# Minibinder edits against Fulvivirga shikimate kinase

The target is shikimate kinase from Fulvivirga.

Target sequence: MALFNRKIVLIGMPGSGKTTVGRQLAQEMNLAFIDMDEEIVKREGRSIAEIFSADGEDYFREVENKVLQAILGGSEHCIVATGGGAPCFFDSMEVINKNGISVFIDETVEELVVRMGRGEVSKRPKLYSEKQNVNELLEELFQKRKPFYNQAGLRWSSEEGLQRLIEKIKKAD

Starting binder: MKTREIFRELERFAKEEGDAESRKEYAEALERLKSLDQVYIFAELFKRFREETDGSPSELFRDSDFQLFLKLIQ

The two are predicted to dock like this:
Amino acid sequence: MALFNRKIVLIGMPGSGKTTVGRQLAQEMNLAFIDMDEEIVKREGRSIAEIFSADGEDYFREVENKVLQAILGGSEHCIVATGGGAPCFFDSMEVINKNGISVFIDETVEELVVRMGRGEVSKRPKLYSEKQNVNELLEELFQKRKPFYNQAGLRWSSEEGLQRLIEKIKKAD
Amino acid sequence: MKTREIFRELERFAKEEGDAESRKEYAEALERLKSLDQVYIFAELFKRFREETDGSPSELFRDSDFQLFLKLIQ
């Protein structure tokens, strides 16, 4: 029997680096890499923006689910980068965890803001405590999605380093 | 107003309603949107900007929150 649980599925917020980390991980582990959003675009013949504009979110989520099912049902050993919302619809986390090793890339909006303010963070605590619309939107999304992300088998953040992620994956396999 | 309707408004602005410079800036930004989350945030930033300032899409490009978003999606 093929080892279908060898799919490595990256989940997390937009901006967490799923695609970048996924490509690096695939290269280091000598595995194929699939970006789900790119696969959706390929199968639909339209950009994500065009799909959303013309057909709306419900349609996009159905296409996304079909692509996820197709990837997870295949026999190839691969790293899969998911869209930020993909874990949160249908029975997607259950299907992901049955068919592979899920990794929540746990990067917070707060950490991004702190890193961007490097060198001046102590002089700007008020700025980082002020509501900015980008930060507020990202936090709202994260709070709604957190229960789904927390169902991942593994958790990792970029400050741990790629080698640590590889070690966690090999141990869970 | 739904996020989809707002996004379609921004698309029309980028295609035909803005001045030449604004249309170019918006077209470039729209091409960088690679995920539904980015599409959603783009539209919601405009929605909140308009509610807070009664501002236009042209003015949104000078907004600091929007510029932060553009950095995040590079």

Every structure and outcome here is computed rather than measured.

## The binder's first and third helices

Problem: The starting binder is the incumbent. Its R4 touches target F52, D55 and G56 and hydrogen-bonds to the S53 and A54 backbone; its E52 bonds to target N133. Are R4Q and E52K predicted to make binding less effective?

Solution: No, about equally effective, so the incumbent stays. Q4 bonds to the backbone of target F52 and S53, while K52 finds no steady partner. Glutamine apparently substitutes as a hydrogen-bond donor.

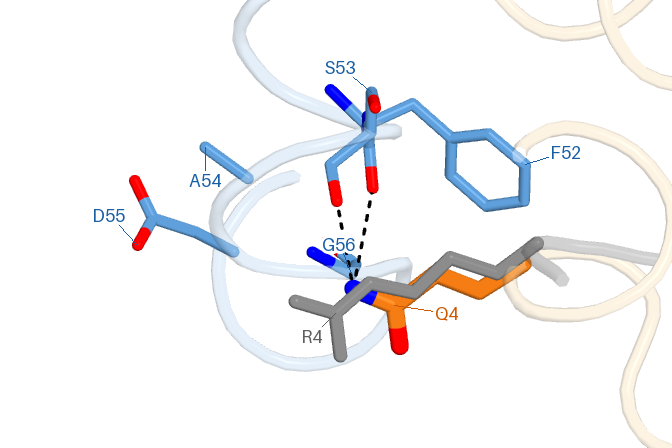
R4Q beside target F52 through G56, with the old side chain gray, the new one orange and the target blue. Dashes in these pictures mark polar contacts in a single prediction; some don't hold up in repeat predictions, and the text doesn't count them.

Problem: Binder S35 grazes target D37 and I48, L36 rests against F52, E57 and F60, and R48 touches N133 and L137 and forms salt bridges with E136 and E140. Do S35V, L36I and R48L affect predicted binding?

Solution: Yes, they weaken it greatly. V35 meets target D37 and I36 trades E57 for I48, but L48 keeps only L137. Losing a positive charge beside the target's glutamates may contribute.

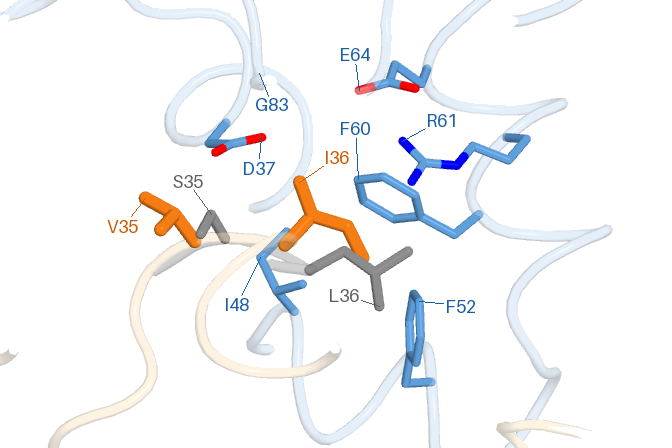
L36I and S35V near target D37, I48, F52 and F60.

Problem: Alongside R4, binder F7 lies against target A49, F52 and S53. Is predicted binding diminished with R4M and F7W?

Solution: No, it is essentially undiminished. M4 touches only target F52, while W7 keeps F52 and hydrogen-bonds to S53, perhaps offsetting the lost backbone bonds.

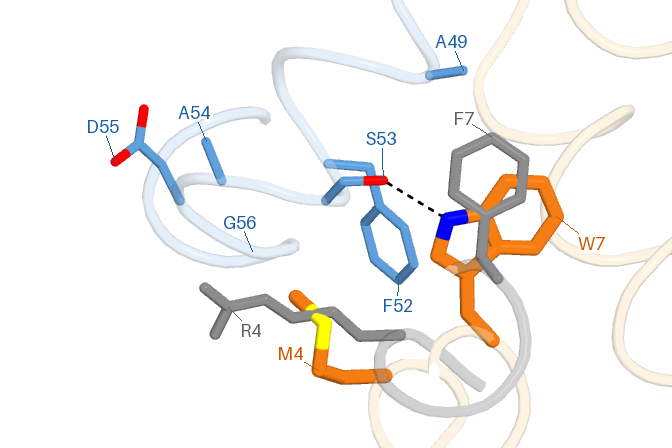
R4M and F7W with target A49, F52 and S53.

Problem: Binder L45 nestles against target N133, V134 and L137, next to salt-bridging R48. How do L45V and R48A alter the modelled interaction?

Solution: It is diminished, and the binder shifts position. V45 now touches target E130, and A48 only grazes E130 and N133. The shorter side chains probably cannot hold the original patch.

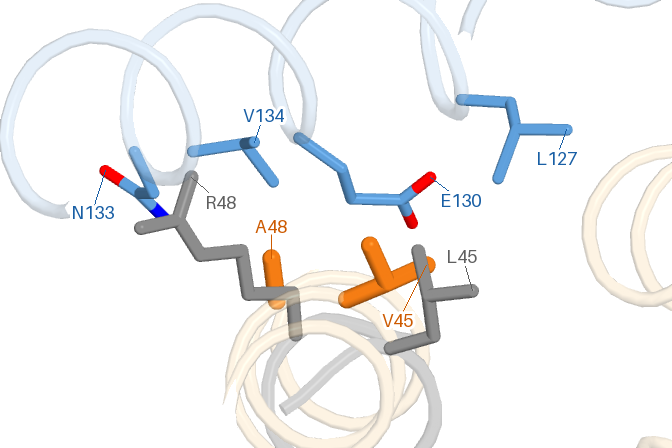
R48A and L45V near target E130, N133 and V134, with the old binder overlaid on the new pose.

## Helix 5 and the middle of the interface

Problem: Binder L68 touches target V134, K24 has no steady contact, and R4 lies by target F52. With R4Q, K24R and L68F, would the predicted grip loosen?

Solution: No, it stays about the same. Q4 again bonds to target backbone, R24 remains unengaged, and F68 reaches target V113, V121 and Y128 as well as V134. The ring fits, but extra contact brings no evident gain.

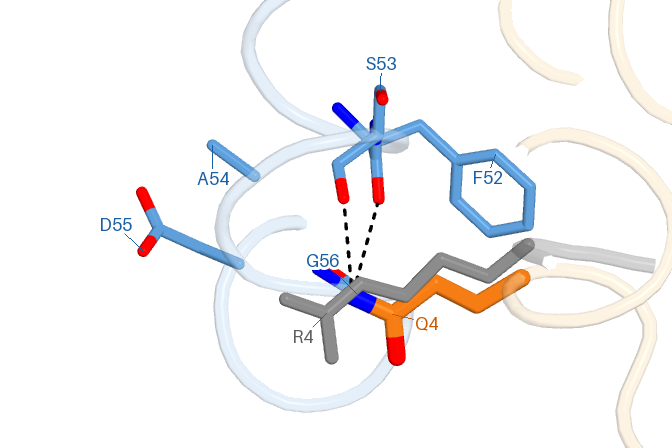
R4Q against target F52 through G56.

Problem: Binder D37 touches target P14 and forms a salt bridge with R145. Do D37A and L68I, the latter beside target V134, make predicted binding less effective?

Solution: Yes, far less, and no reliable placement emerges. Alanine cannot pair with target R145, a plausible cause, although the branched isoleucine may share responsibility.

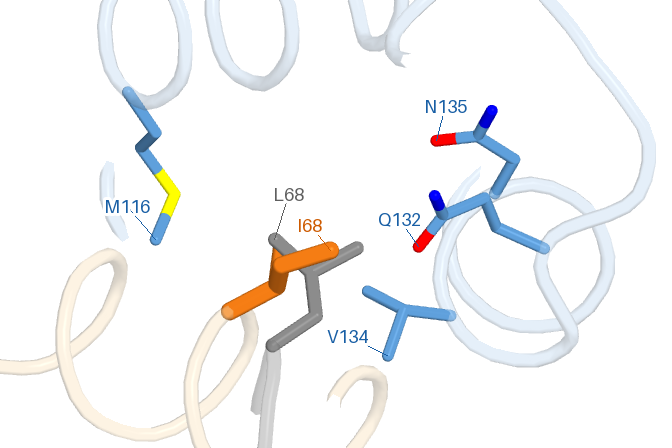
L68I near target M116, Q132, V134 and N135.

Problem: Binder E11 hydrogen-bonds to target S53, and I41 touches L141. Do E11D and I41L do anything to computed binding?

Solution: Not really. The shorter D11 loses its bond, while L41 moves onto target L137 and L138. That bond seems dispensable, and leucine preserves hydrophobic character.

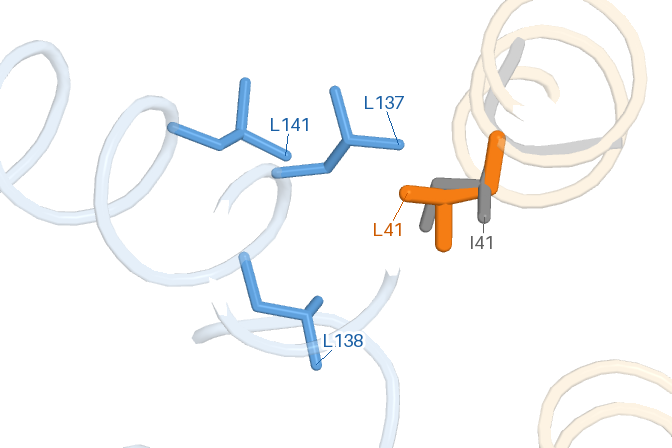
I41L with target L137, L138 and L141.

Problem: Binder Y40 touches target L141, D54 has no steady partner, and R4 bonds to the target's S53 and A54 backbone. Is predicted binding diminished with R4Q, Y40M and D54N?

Solution: No, it is enhanced, and all three edits enter the new incumbent. M40 lies against target F52 and E57, Q4 bonds to the F52 and S53 backbone, and N54 stays unengaged. Earlier designs with R4Q were neutral, so flexible methionine settling against the target's ring is a likely contributor, though it is not tested alone.

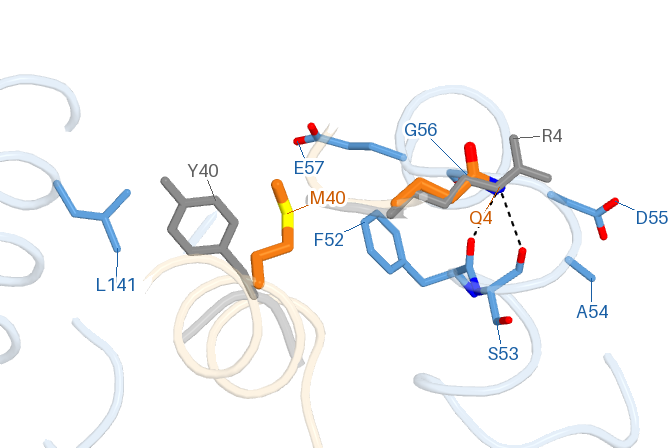
R4Q and Y40M with target F52, S53, E57 and L141.

Problem: Binder L36 now touches target F52 and F60, and L45 still meets N133, V134 and L137. How do L36F and L45I alter the predicted interaction?

Solution: It is diminished. F36 adds target I48, E57 and R61, but I45 retains only V134, and binder D65 loses its hold on that residue. Leucine's shape at 45 may matter more than broader contact at 36.

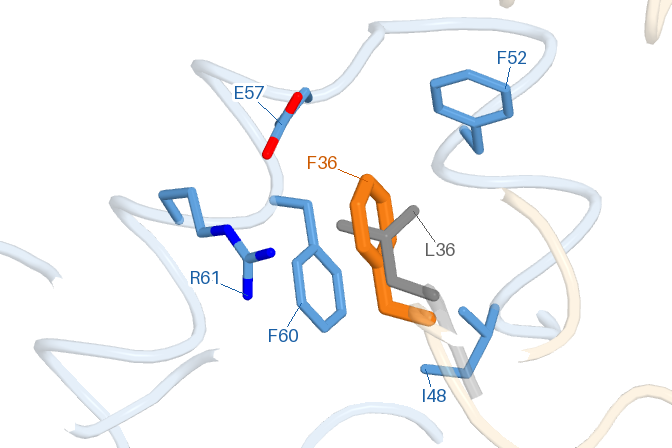
L36F among target I48, F52, E57, F60 and R61.

Problem: Binder D65 lies along target Q132 to V134, bonding to backbone there; K71 touches M116 and V121 and pairs with E120. Would D65S and K71E loosen the modelled grip?

Solution: No, it is little changed. S65 keeps the backbone bonds and adds bonds to target Q132, possibly compensating for E71 placing a like charge near target E120.

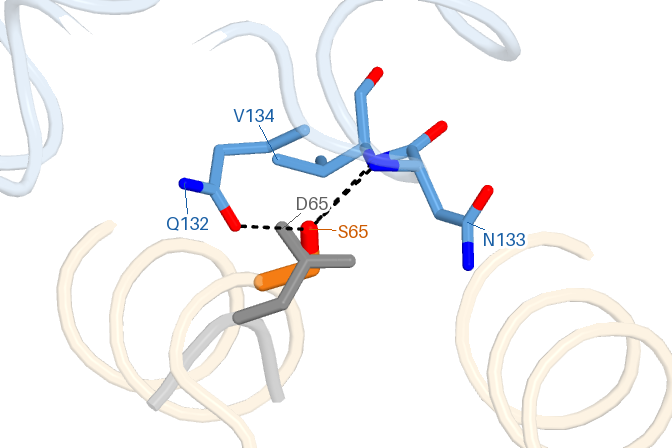
D65S beside target Q132, N133 and V134.

## Around target F52 and L137

Problem: Binder Q4 bonds to the backbone of target F52 and S53, R48 pairs with E136 and E140, and L72 touches M116. Are Q4Y, R48F and L72Y expected to make binding less effective?

Solution: Yes, much less. Y4 only touches target F52, and F48 keeps N133 and L137 without salt bridges, while Y72 gains G15 and a bond to the P14 backbone. Since methionine was tolerated at 4, the lost charge at 48 is a stronger suspect than the lost backbone bonds.

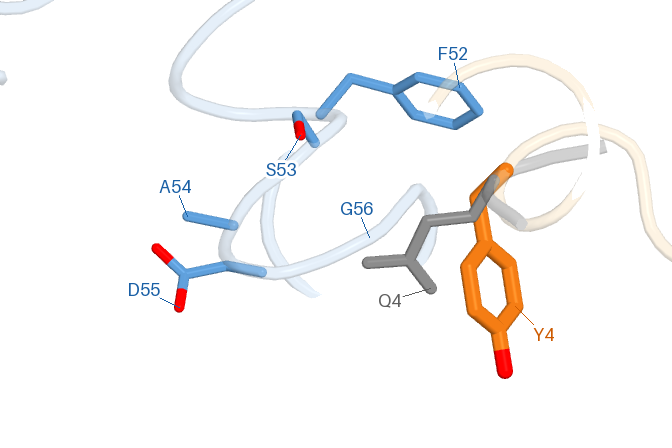
Q4Y beside target F52 through G56.

Problem: Binder F7 covers target A49, F52 and S53, E11 bonds to S53, and L45 contacts N133, V134 and L137. Do F7R, E11S and L45V change predicted binding?

Solution: Yes, they weaken it sharply, and the binder repositions. R7 takes over backbone bonds that Q4 loses, S11 disengages, and V45 scarcely reaches target L137. Hydrophobic packing probably suffers at both ends of the interface.

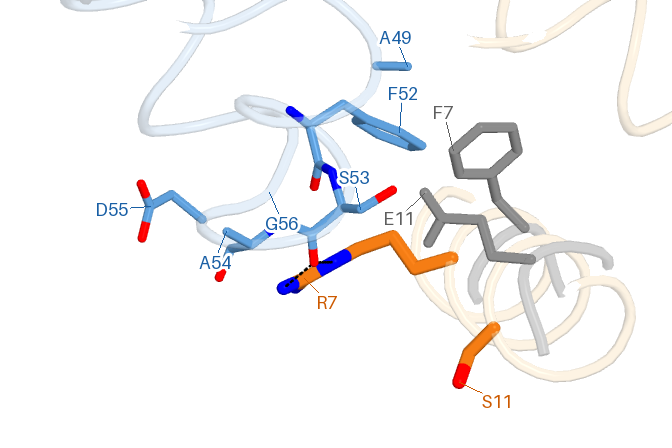
F7R and E11S near target A49, F52 and S53.

Problem: Binder K34 grazes target D37 and I48, while L45 sits against V134 and L137. Is computed binding diminished with K34R and L45D?

Solution: Yes, severely, leaving no dependable pose. K34R is conservative, so the likelier cause is aspartate's charge against the target's hydrophobic patch.

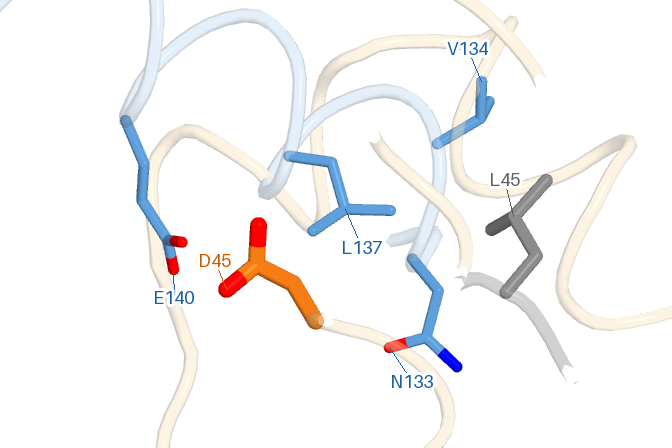
L45D near target N133, V134, L137 and E140, with the variant overlaid on the earlier design's pose.

Problem: Binder Q4 bonds to target backbone, D37 pairs with target R145, and I41 brushes L137 and L138. How do Q4F, D37Y and I41N alter the predicted interaction?

Solution: It is greatly diminished, and the binder's placement becomes uncertain. Both designs that replace D37 end this way, implicating its salt bridge without isolating it.

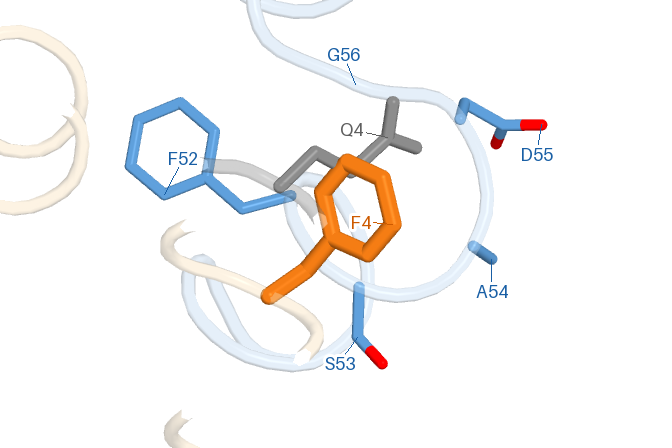
Q4F near target F52 through G56.

Problem: Binder F7 rests on target A49, F52 and S53, and R48 pairs with E136 and E140. Would F7W and R48K loosen the predicted grip?

Solution: No, it holds about steady. W7 keeps the same partners, and K48 touches target N133 and L137 without salt bridges. A long, positive side chain may suffice even without direct pairing.

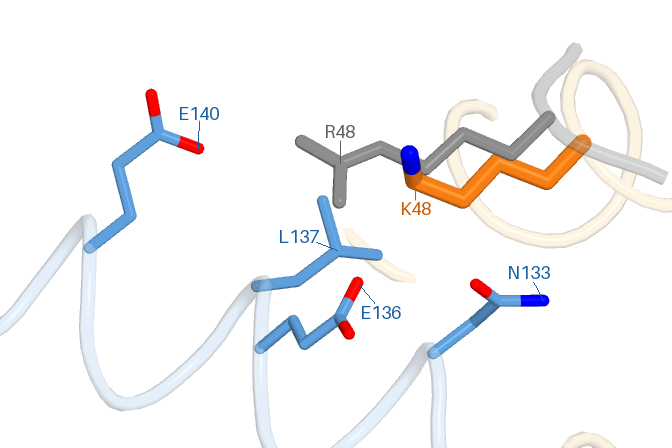
R48K with target N133, E136, L137 and E140.

## The start of binder helix 3 and its neighbors

Problem: Neither A29, in the binder's second helix, nor Q38, in its third, steadily contacts the target. Do A29V and Q38F make modelled binding less effective?

Solution: No, more effective, and both edits join the incumbent. F38 settles on target P14, and binder L72 gains target L138. Aromatic rings pack well against proline, a likely explanation, though V29 could help indirectly despite making no steady target contact.

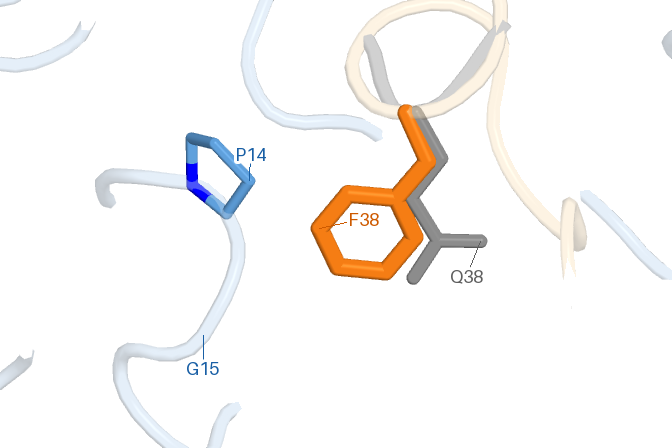
Q38F with target P14 and G15.

Problem: Binder K34 brushes target D37 and I48, and E44 touches L137. Do K34Y and E44V do anything to predicted binding?

Solution: Yes, they weaken it. Both new residues keep the old partners, though binder E52 loses its bond to target N133. The contacts do not clearly explain this result.

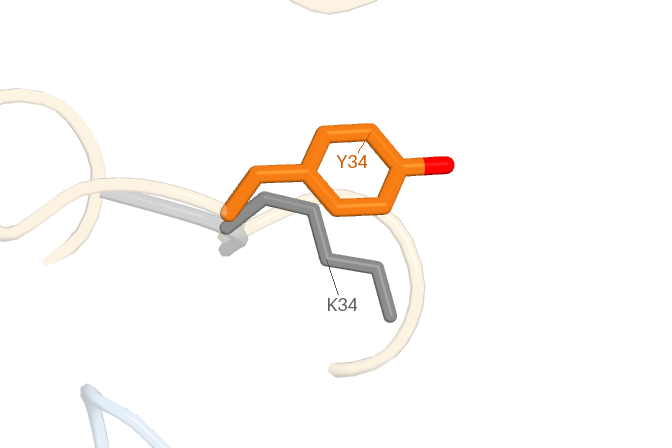
K34Y, with no target residue close enough to draw.

Problem: Binder T3 touches target F52, L33 grazes I48, and M40 meets F52 and E57. Is predicted binding diminished with T3G, L33R and M40I?

Solution: Yes, greatly. G3 hardly reaches target F52, R33 has no steady contact, I40 loses E57, and binder F38 leaves target P14. Thinner packing around both F52 and P14 may be responsible.

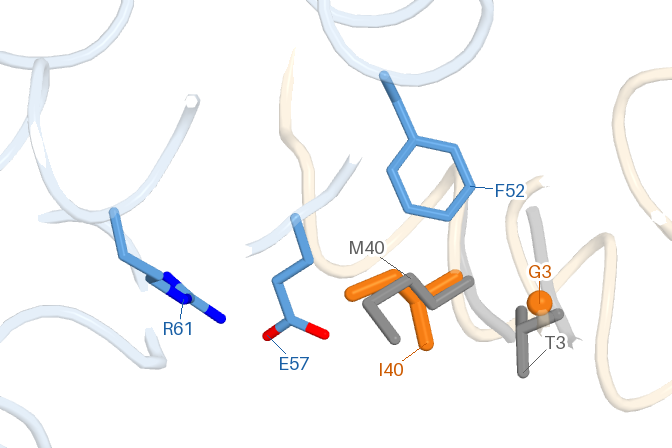
M40I and T3G near target F52, E57 and R61.

## What the target asks of a binder

The best design carries R4Q, A29V, Q38F, Y40M and D54N. It has a confidently modelled interface and is predicted to bind far better than the start.

Its sequence: MKTQEIFRELERFAKEEGDAESRKEYAEVLERLKSLDFVMIFAELFKRFREETNGSPSELFRDSDFQLFLKLIQ

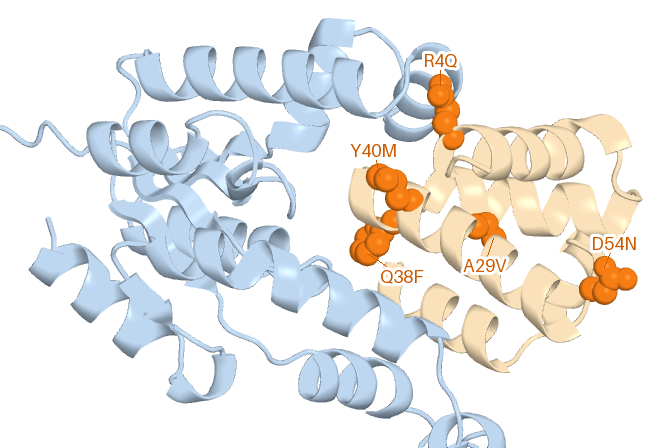
The whole final complex, with the target pale blue, the binder pale orange and the changed side chains as orange spheres.

Edits always came in groups, so preferences at single positions are inferences. Around target F52, the predictions favor an aromatic residue at binder position 7, leucine at 36 and methionine at 40. Position 4 accepts glutamine, arginine or methionine. Near target P14 and R145, they favor phenylalanine at binder 38 and aspartate at 37.

Along target N133 to E140, the predictions favor leucine at binder 45 and arginine or lysine at 48, with aspartate or serine at 65 bonding to target backbone. They argue against removing binder D37, putting a charged or beta-branched residue at 45, or leaving 48 uncharged. Added bulk and extra contacts do not reliably improve predicted binding.